Designing a minibinder for a UbiD family decarboxylase

The binder covers a mixed surface on a UbiD family decarboxylase from Bdellovibrionota: a helix displaying a tyrosine and a phenylalanine, bordered by loops with several glycines and charged side chains.

Target sequence: MKIKLKTCTEEELWKYVAVHLKEKGIDTILVGGAVVAIYTKGLYRSGDLDFVRASMFTEGLEEAMNEIGFMKFDARRYAHPECKHLLIEFPGGPPLGIGEDYLIKPQEVKIGKTIIKIFSPTDCVKDRLASYIYFKSMEGLNQAVLVAQEQDVNFASIKKWCEGENALWAFEDLVEKLKKN

Starting binder, 64 residues: MARERLKRVFRYHGRRYGDYPPDIDAMVDEYSYEELKEILWELFEEHGVMSREQFEDLFADIVQ

The predicted pose of the binder on its target:
């Protein structure tokens, strides 16, 4: 897979990194703001890619990242000198969860013989709402709105998830913002 | 309700930053609400998550 690191999109870098890691036996799921960037086709732009590891004990992650020129600069983050606009981050690790929901089925994308994983549009909306619910991030709400405008999402599922988070008000805010647009 | 929300914020922070307590259920039972809130603030401050004022707003409408 060829990539132009100086100008790559979030989607291009995701596929490049995730395929490389999977071929090294490291299964990851793309979550967070980069998923918003992908599902909104760049209407939102993320400064990093967040990869949740599918397994708690993943040996060789740093070596695998170094093989593609990404160097660790703190506990969770990697940078490449030719890719100044995007960072790679591995958050706290498994279990994969969205708020209090740990039963997440990511979407699978086949690149050649390799399967890589990303949140579905519906789970992306829930993920952004979790930031709104737990950190009061208005950016999270606005990103959830953008994804819901650009993608077919399961509103019944999002509402049920919000109820389970004791945050039906977040669902109501999402719907209200969608009506204004 | 107040302690449950605070526990959920601990877990949300921990998944993002990797430094949440290993047994939040036991911790919630051991410490007062105000003690738990200050422990959480120390984690937020370490990672620059938000200002102290924003942090206080996060919990401002929760009744003990």
């Amino acid at each position: 897979m060829k990539i132009k690191l100086k100008t790559c999109t979030e989607e291009e870098l995701w596929k490049y990194v995730a395929v490389h890691l999977k071929e090294k036996g490291i299964d990851t799921i793309l979550v967070g703001g980069a998923v918003v960037a992908i599902y909104t086709k760049g209407l939102y732009r993320s400064g990093d890619l967040d990869f949740v590891r599918a397994s708690m004990f993943t040996e060789g992650l740093e070596e695998a990242m170094n093989e593609i020129g990404f160097m660790k600069f703190d506990a969770r983050r990697y940078a490449h000198p030719e890719c100044k606009h995007l960072l790679i981050e591995f958050p706290g690790g498994p279990p994969l969860g969205i708020g209090e929901d740990y039963l997440i089925k990511p979407q699978e994308v086949k690149i050649g013989k390799t399967i890589i994983k990303i949140f579905s549009p519906t789970d992306c909306v829930k993920d952004r709402l979790a930031s709104y619910i737990y950190f009061k991030s208005m950016e999270g709400l606005n990103q959830a709105v953008l994804v819901a405008q650009e993608q077919d999402v399961n509103f019944a599922s999002i509402k049920k998830w919000c109820e389970g988070e004791n945050a039906l008000w977040a669902f109501e805010d999402l719907v209200e913002k969608l009506k204004k647009n | 309700m107040a302690r449950e929300r605070l526990k959920r914020v601990f877990r949300y922070h921990g998944r993002r930053y990797g430094d949440y307590p290993p047994d939040i259920d036991a911790m919630v039972d051991e410490y007062s609400y105000e003690e738990l809130k200050e422990i959480l603030w120390e984690l937020f401050e370490e990672h620059g998550v938000m200002s102290r004022e924003q942090f206080e707003d996060l919990f401002a409408d929760i009744v003990q």

All structures and binding effects described here are computed rather than measured. Each candidate makes two replacements in the incumbent, the best binder so far, so its outcome belongs to the pair.

The first candidate has lysine in place of Arg11, which forms a salt bridge from helix 1 to target Glu100, and methionine in place of Asp57 in helix 4, whose backbone hydrogen-bonds to target Lys136. It ranks worse. No reliable bound arrangement emerges; lysine keeps the charge but may reach the glutamate less well.

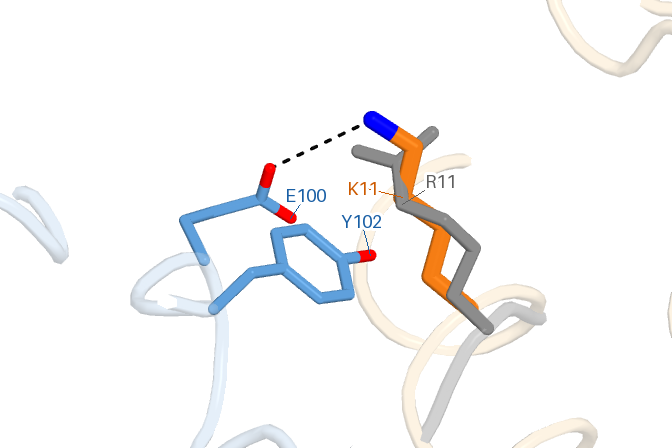
Lysine in place of Arg11 near target Glu100 and Tyr102, with the old side chain gray, the new one orange and target residues blue. Throughout, dashed lines are the polar contacts of just the one model drawn; the text goes by what most predictions agree on, which may be fewer bonds.

Next, helix 1 receives phenylalanine in place of Val9, which grazes target Tyr134 and Phe135, and histidine in place of Arg16, which rests against Phe135. The pair is predicted to diminish binding. Both new rings meet this aromatic patch, and binder Asp61 gains a salt bridge to target Lys136, but binder Arg5, Tyr12 and Arg15 lose contacts. The added bulk may shift the helix.

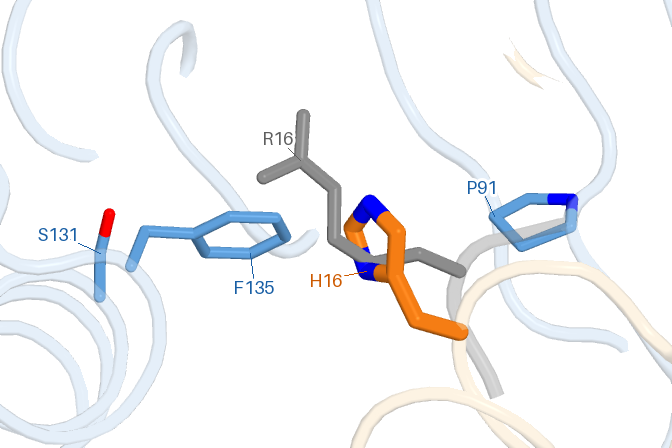
Histidine in place of Arg16, with target Pro91, Ser131 and Phe135.

Alanine in place of Val9, at the edge of the aromatic patch, comes with proline in place of Asp57, the partner of target Lys136. This candidate ranks far lower. Its placement is uncertain, though proline could distort helix 4 and alanine offers little packing surface.

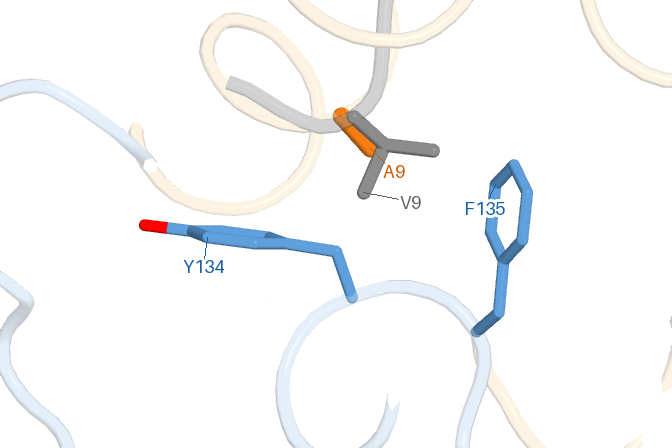
Alanine in place of Val9, overlaid on the incumbent's pose beside target Tyr134 and Phe135.

Binder Arg8 lies against target Glu100 and Tyr134 and hydrogen-bonds to the backbone of Gly164 and Glu165. With lysine in place of Arg8, and proline in place of Asp61, which brushes target Lys136, the design ranks worse. Lysine keeps the packing but loses the Gly164 bond, and the proline makes no lasting contact. Arginine's branched tip probably spans neighboring carbonyls better.

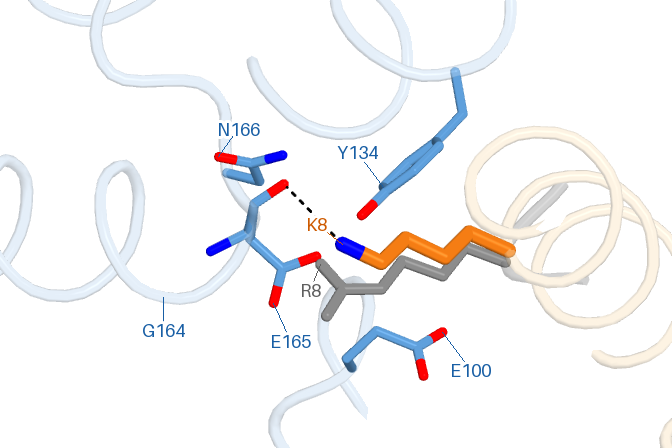
Lysine in place of Arg8, among target Glu100, Tyr134, Gly164 and Glu165.

Another candidate puts glutamate in place of Arg5, a hydrogen-bond donor to the backbone of target Ile133, and lysine in place of Arg11, the partner of target Glu100. Predicted binding diminishes sharply. The complex cannot be modelled with confidence, but glutamate's side chain cannot donate that bond, and its charge may suit this acidic neighborhood poorly.

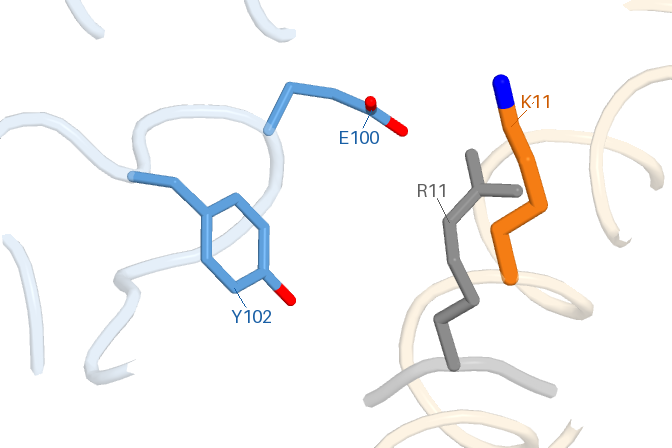
Lysine in place of Arg11, beside target Glu100 and Tyr102.

Binder Tyr12 nestles among target Ala130, Ser131, Tyr134 and Phe135, hydrogen-bonding to the Ser131 backbone. Binder Arg15 bonds to target Gly92, Gly99 and Tyr102. Lysine in place of Tyr12 with leucine in place of Arg15 ranks far worse. No dependable pose remains, plausibly because aromatic packing and a polar network are removed together.

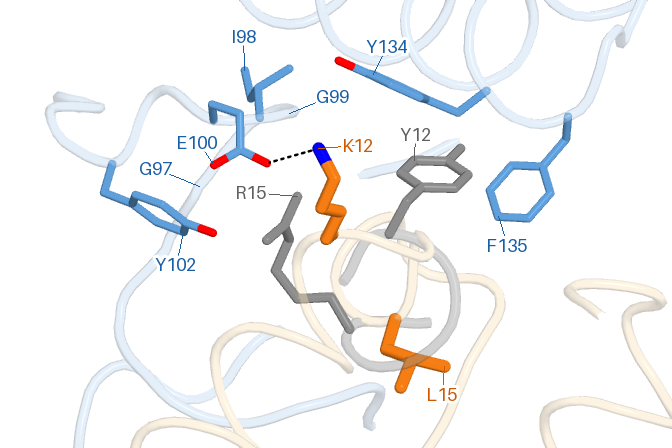
Lysine in place of Tyr12 and leucine in place of Arg15, with target Gly99, Tyr102, Tyr134 and Phe135.

Now consider phenylalanine in place of His13, which leans on target Phe135, and glutamate in place of Tyr20, a loop residue without steady target contact. The candidate ranks better and becomes the incumbent. Phe13 only skims Phe135 and Glu20 stays off the target, so the contacts do not explain the gain.

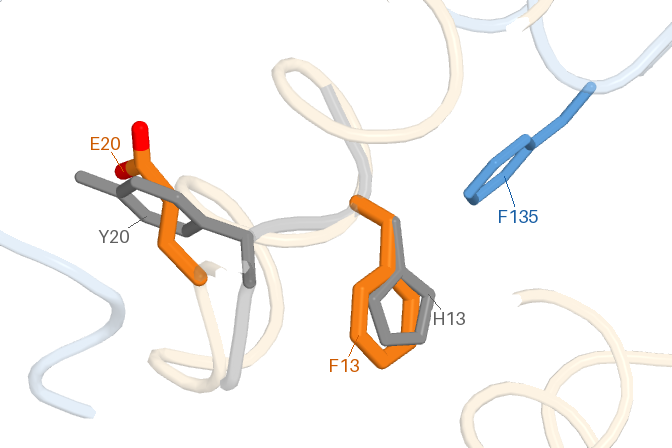
Phenylalanine in place of His13 and glutamate in place of Tyr20, with target Phe135.

Isoleucine in place of Val9, which lightly touches the aromatic patch, is paired with tyrosine in place of Asp19, a loop residue off the interface. Together they are predicted to boost binding, and both are kept. Ile9 packs against target Tyr134 and binder Phe13 settles onto Phe135, although binder Arg5, Arg16 and Asp57 lose contacts and Tyr19 gains none. A slightly larger aliphatic group may fill the space more snugly.

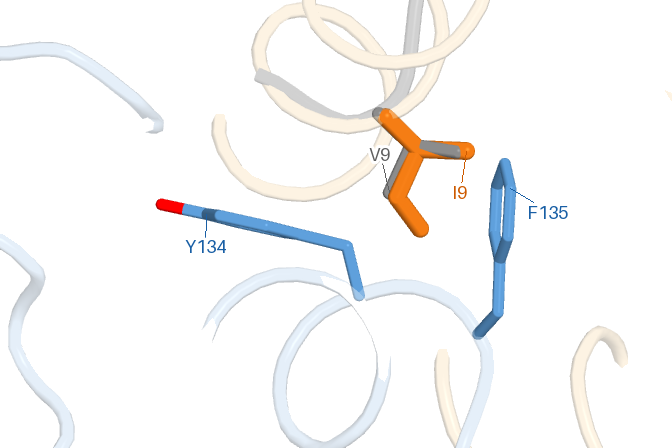
Isoleucine in place of Val9, beside target Tyr134 and Phe135.

The next candidate has histidine in place of Phe13, now against target Phe135, and methionine in place of Leu40, off the interface in helix 3. It ranks lower. Histidine still meets Phe135, and binder Tyr17 gains packing against target Arg76. Both comparisons at position 13 suggest a preference for the less polar ring, but neither isolates it.

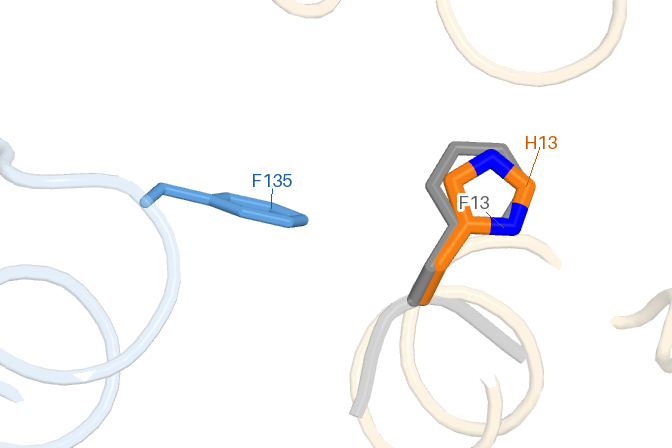
Histidine in place of Phe13, next to target Phe135.

Histidine in place of Tyr12, which sits against the target helix, accompanies leucine in place of Phe44, which reaches target Phe135 from helix 3. The result ranks far worse. Both new residues touch Phe135, but His12 loses the packing and hydrogen bond with target Ser131. Binder Val49 also leaves Phe135, and binder Arg16 approaches the like charge of target Arg128. Histidine may be too short to stand in for tyrosine.

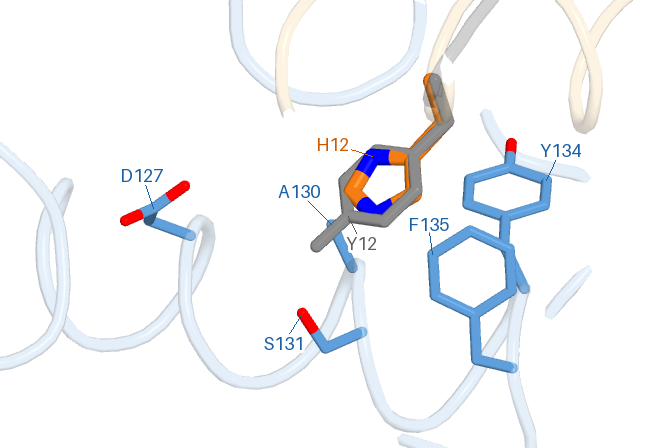
Histidine in place of Tyr12, among target Ala130, Ser131, Tyr134 and Phe135.

Phenylalanine in place of Ile9, the neighbor of target Tyr134, comes with tryptophan in place of Gly18, a loop residue grazing target Arg76 and Gly92. These replacements are predicted to diminish binding. Phe9 still contacts Tyr134, as binder Phe13 now does, while Trp18 finds no steady partner. Binder Arg8 and Tyr12 lose their hydrogen bonds to target Glu165 and Ser131, again suggesting that a ring at position 9 displaces its neighbors.

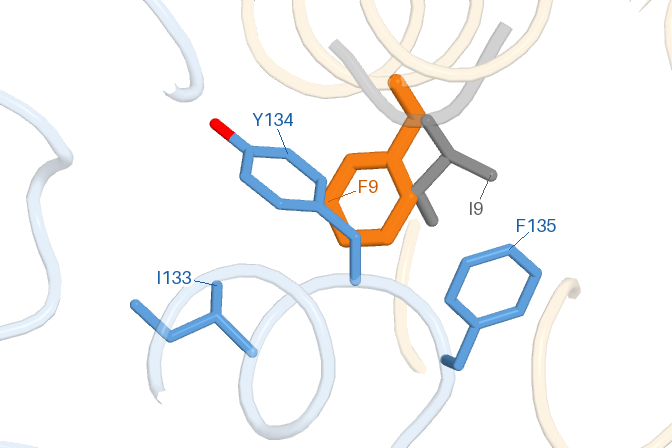
Phenylalanine in place of Ile9, with target Ile133, Tyr134 and Phe135.

Two loop replacements follow: phenylalanine in place of Tyr17, whose backbone hydrogen-bonds to target Arg76, and leucine in place of Tyr31, which has no stable target contact. The candidate ranks far lower. It cannot be placed reliably, and the old contacts offer little explanation, since phenylalanine could make the same backbone bond.

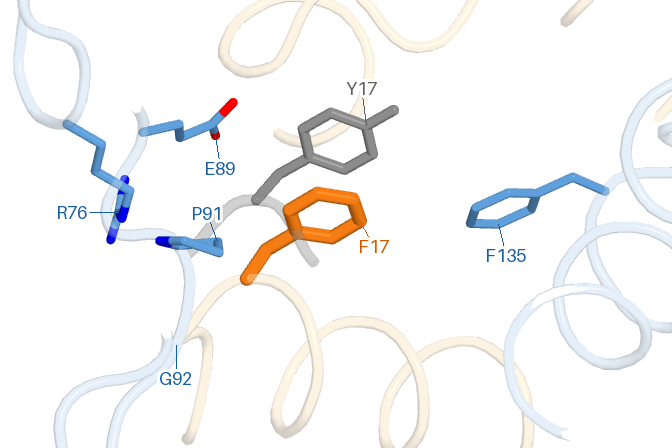
Phenylalanine in place of Tyr17, near target Arg76, Glu89 and Pro91.

In the incumbent, Arg15 hydrogen-bonds to target Gly92, Gly97, Gly99 and Tyr102, while loop residue Val49 touches target Phe135. Lysine in place of Arg15 with threonine in place of Val49 is predicted to diminish binding greatly. The bound geometry is unresolved. Positive charge alone may not sustain arginine's network, and threonine brings a hydroxyl to a nonpolar contact.

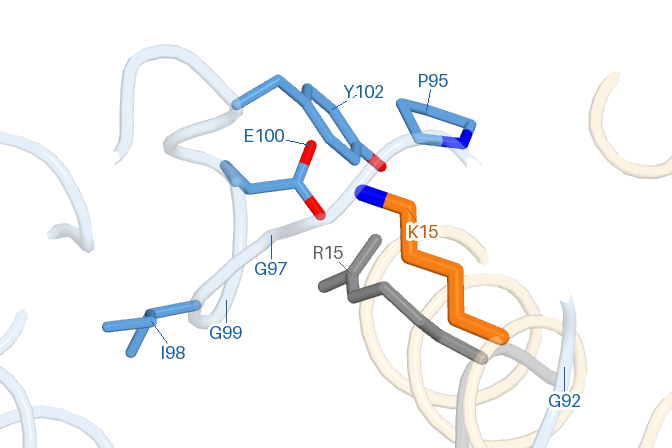
Lysine in place of Arg15, overlaid on the incumbent's pose near target Gly92, Gly97, Gly99 and Tyr102.

Alanine in place of Glu38 in helix 3 and methionine in place of Val63 in helix 4 alter residues with no persistent target contact. This pair ranks higher and is carried forward. Neither new residue engages the target, so contacts leave the gain unexplained; alanine might stabilize its helix.

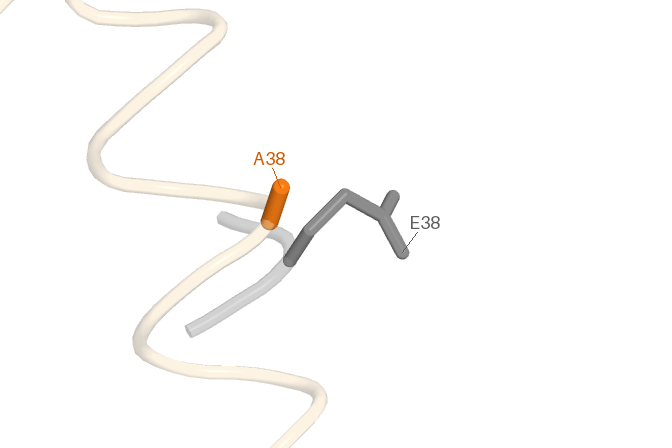
Alanine in place of Glu38, with no target residue close enough to draw.

Proline in place of Tyr12 and phenylalanine in place of Arg15 change the residues that meet the target's aromatic helix and glycine-rich loop. The design ranks far worse. No convincing complex is found. Proline probably disrupts helix 1, and phenylalanine cannot supply arginine's side-chain hydrogen bonds.

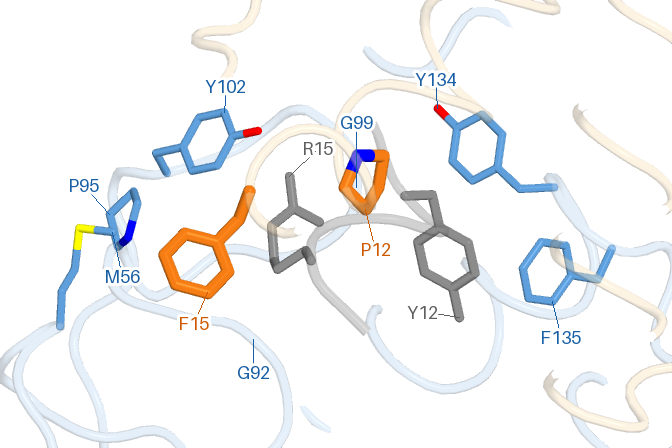
Proline in place of Tyr12 and phenylalanine in place of Arg15, overlaid on the incumbent's pose with target Gly99, Tyr102, Tyr134 and Phe135.

Helix 4 receives alanine in place of Glu53 and tryptophan in place of Phe59, neither of which steadily touches the target. The ranking is about unchanged, and the incumbent stays. The new side chains also remain off the interface, which may be why they matter little.

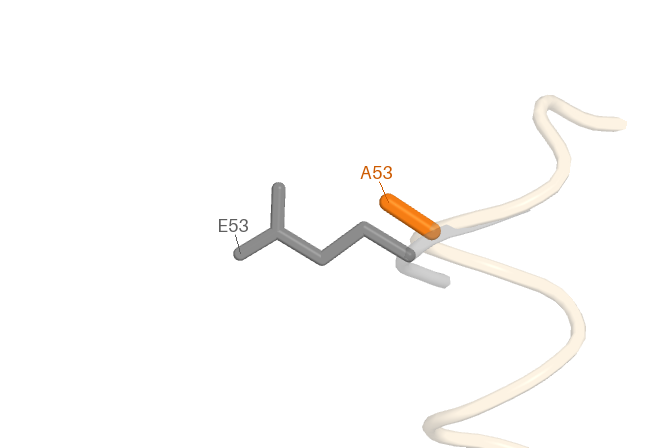
Alanine in place of Glu53, with no target residue within drawing range.

The best design overall carries Ile9, Phe13, Tyr19, Glu20, Ala38 and Met63. It ranks far better than the start, and its interface is predicted with confidence.

Final binder: MARERLKRIFRYFGRRYGYEPPDIDAMVDEYSYEELKAILWELFEEHGVMSREQFEDLFADIMQ

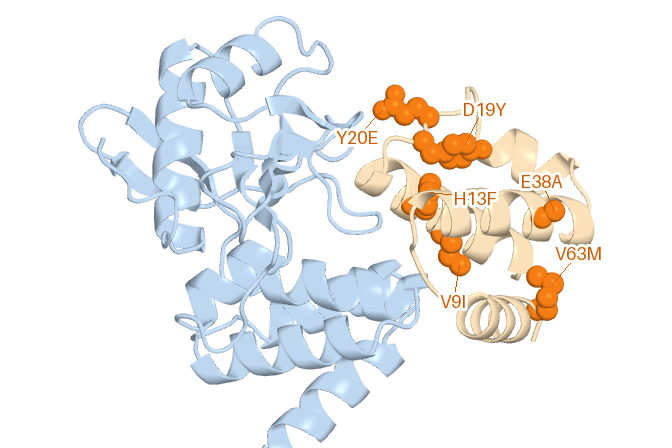
The final complex, with the target pale blue, the binder pale orange and side chains that differ from the start as orange spheres.

The predictions favor a binder whose first helix carries most of the interface. Tyr12 supplies a ring for the target's aromatic patch and a hydrogen bond to target Ser131. Arginines serve the polar rim: Arg8 for the backbone of target Gly164 and Glu165, Arg11 for target Glu100, and Arg15 for the glycine-rich loop and Tyr102. Nonpolar side chains complete the fit, with a medium-sized Ile9 against target Tyr134, and Phe13, Phe44, Val49 and Met50 around target Phe135. At the edges, binder Tyr17 and Leu58 rest on target Arg76 and Lys136.

With the caution that every replacement comes paired, the predictions argue against lysine at those three arginine positions, losing Tyr12, a very small or aromatic residue at position 9, and proline in the contacting helices.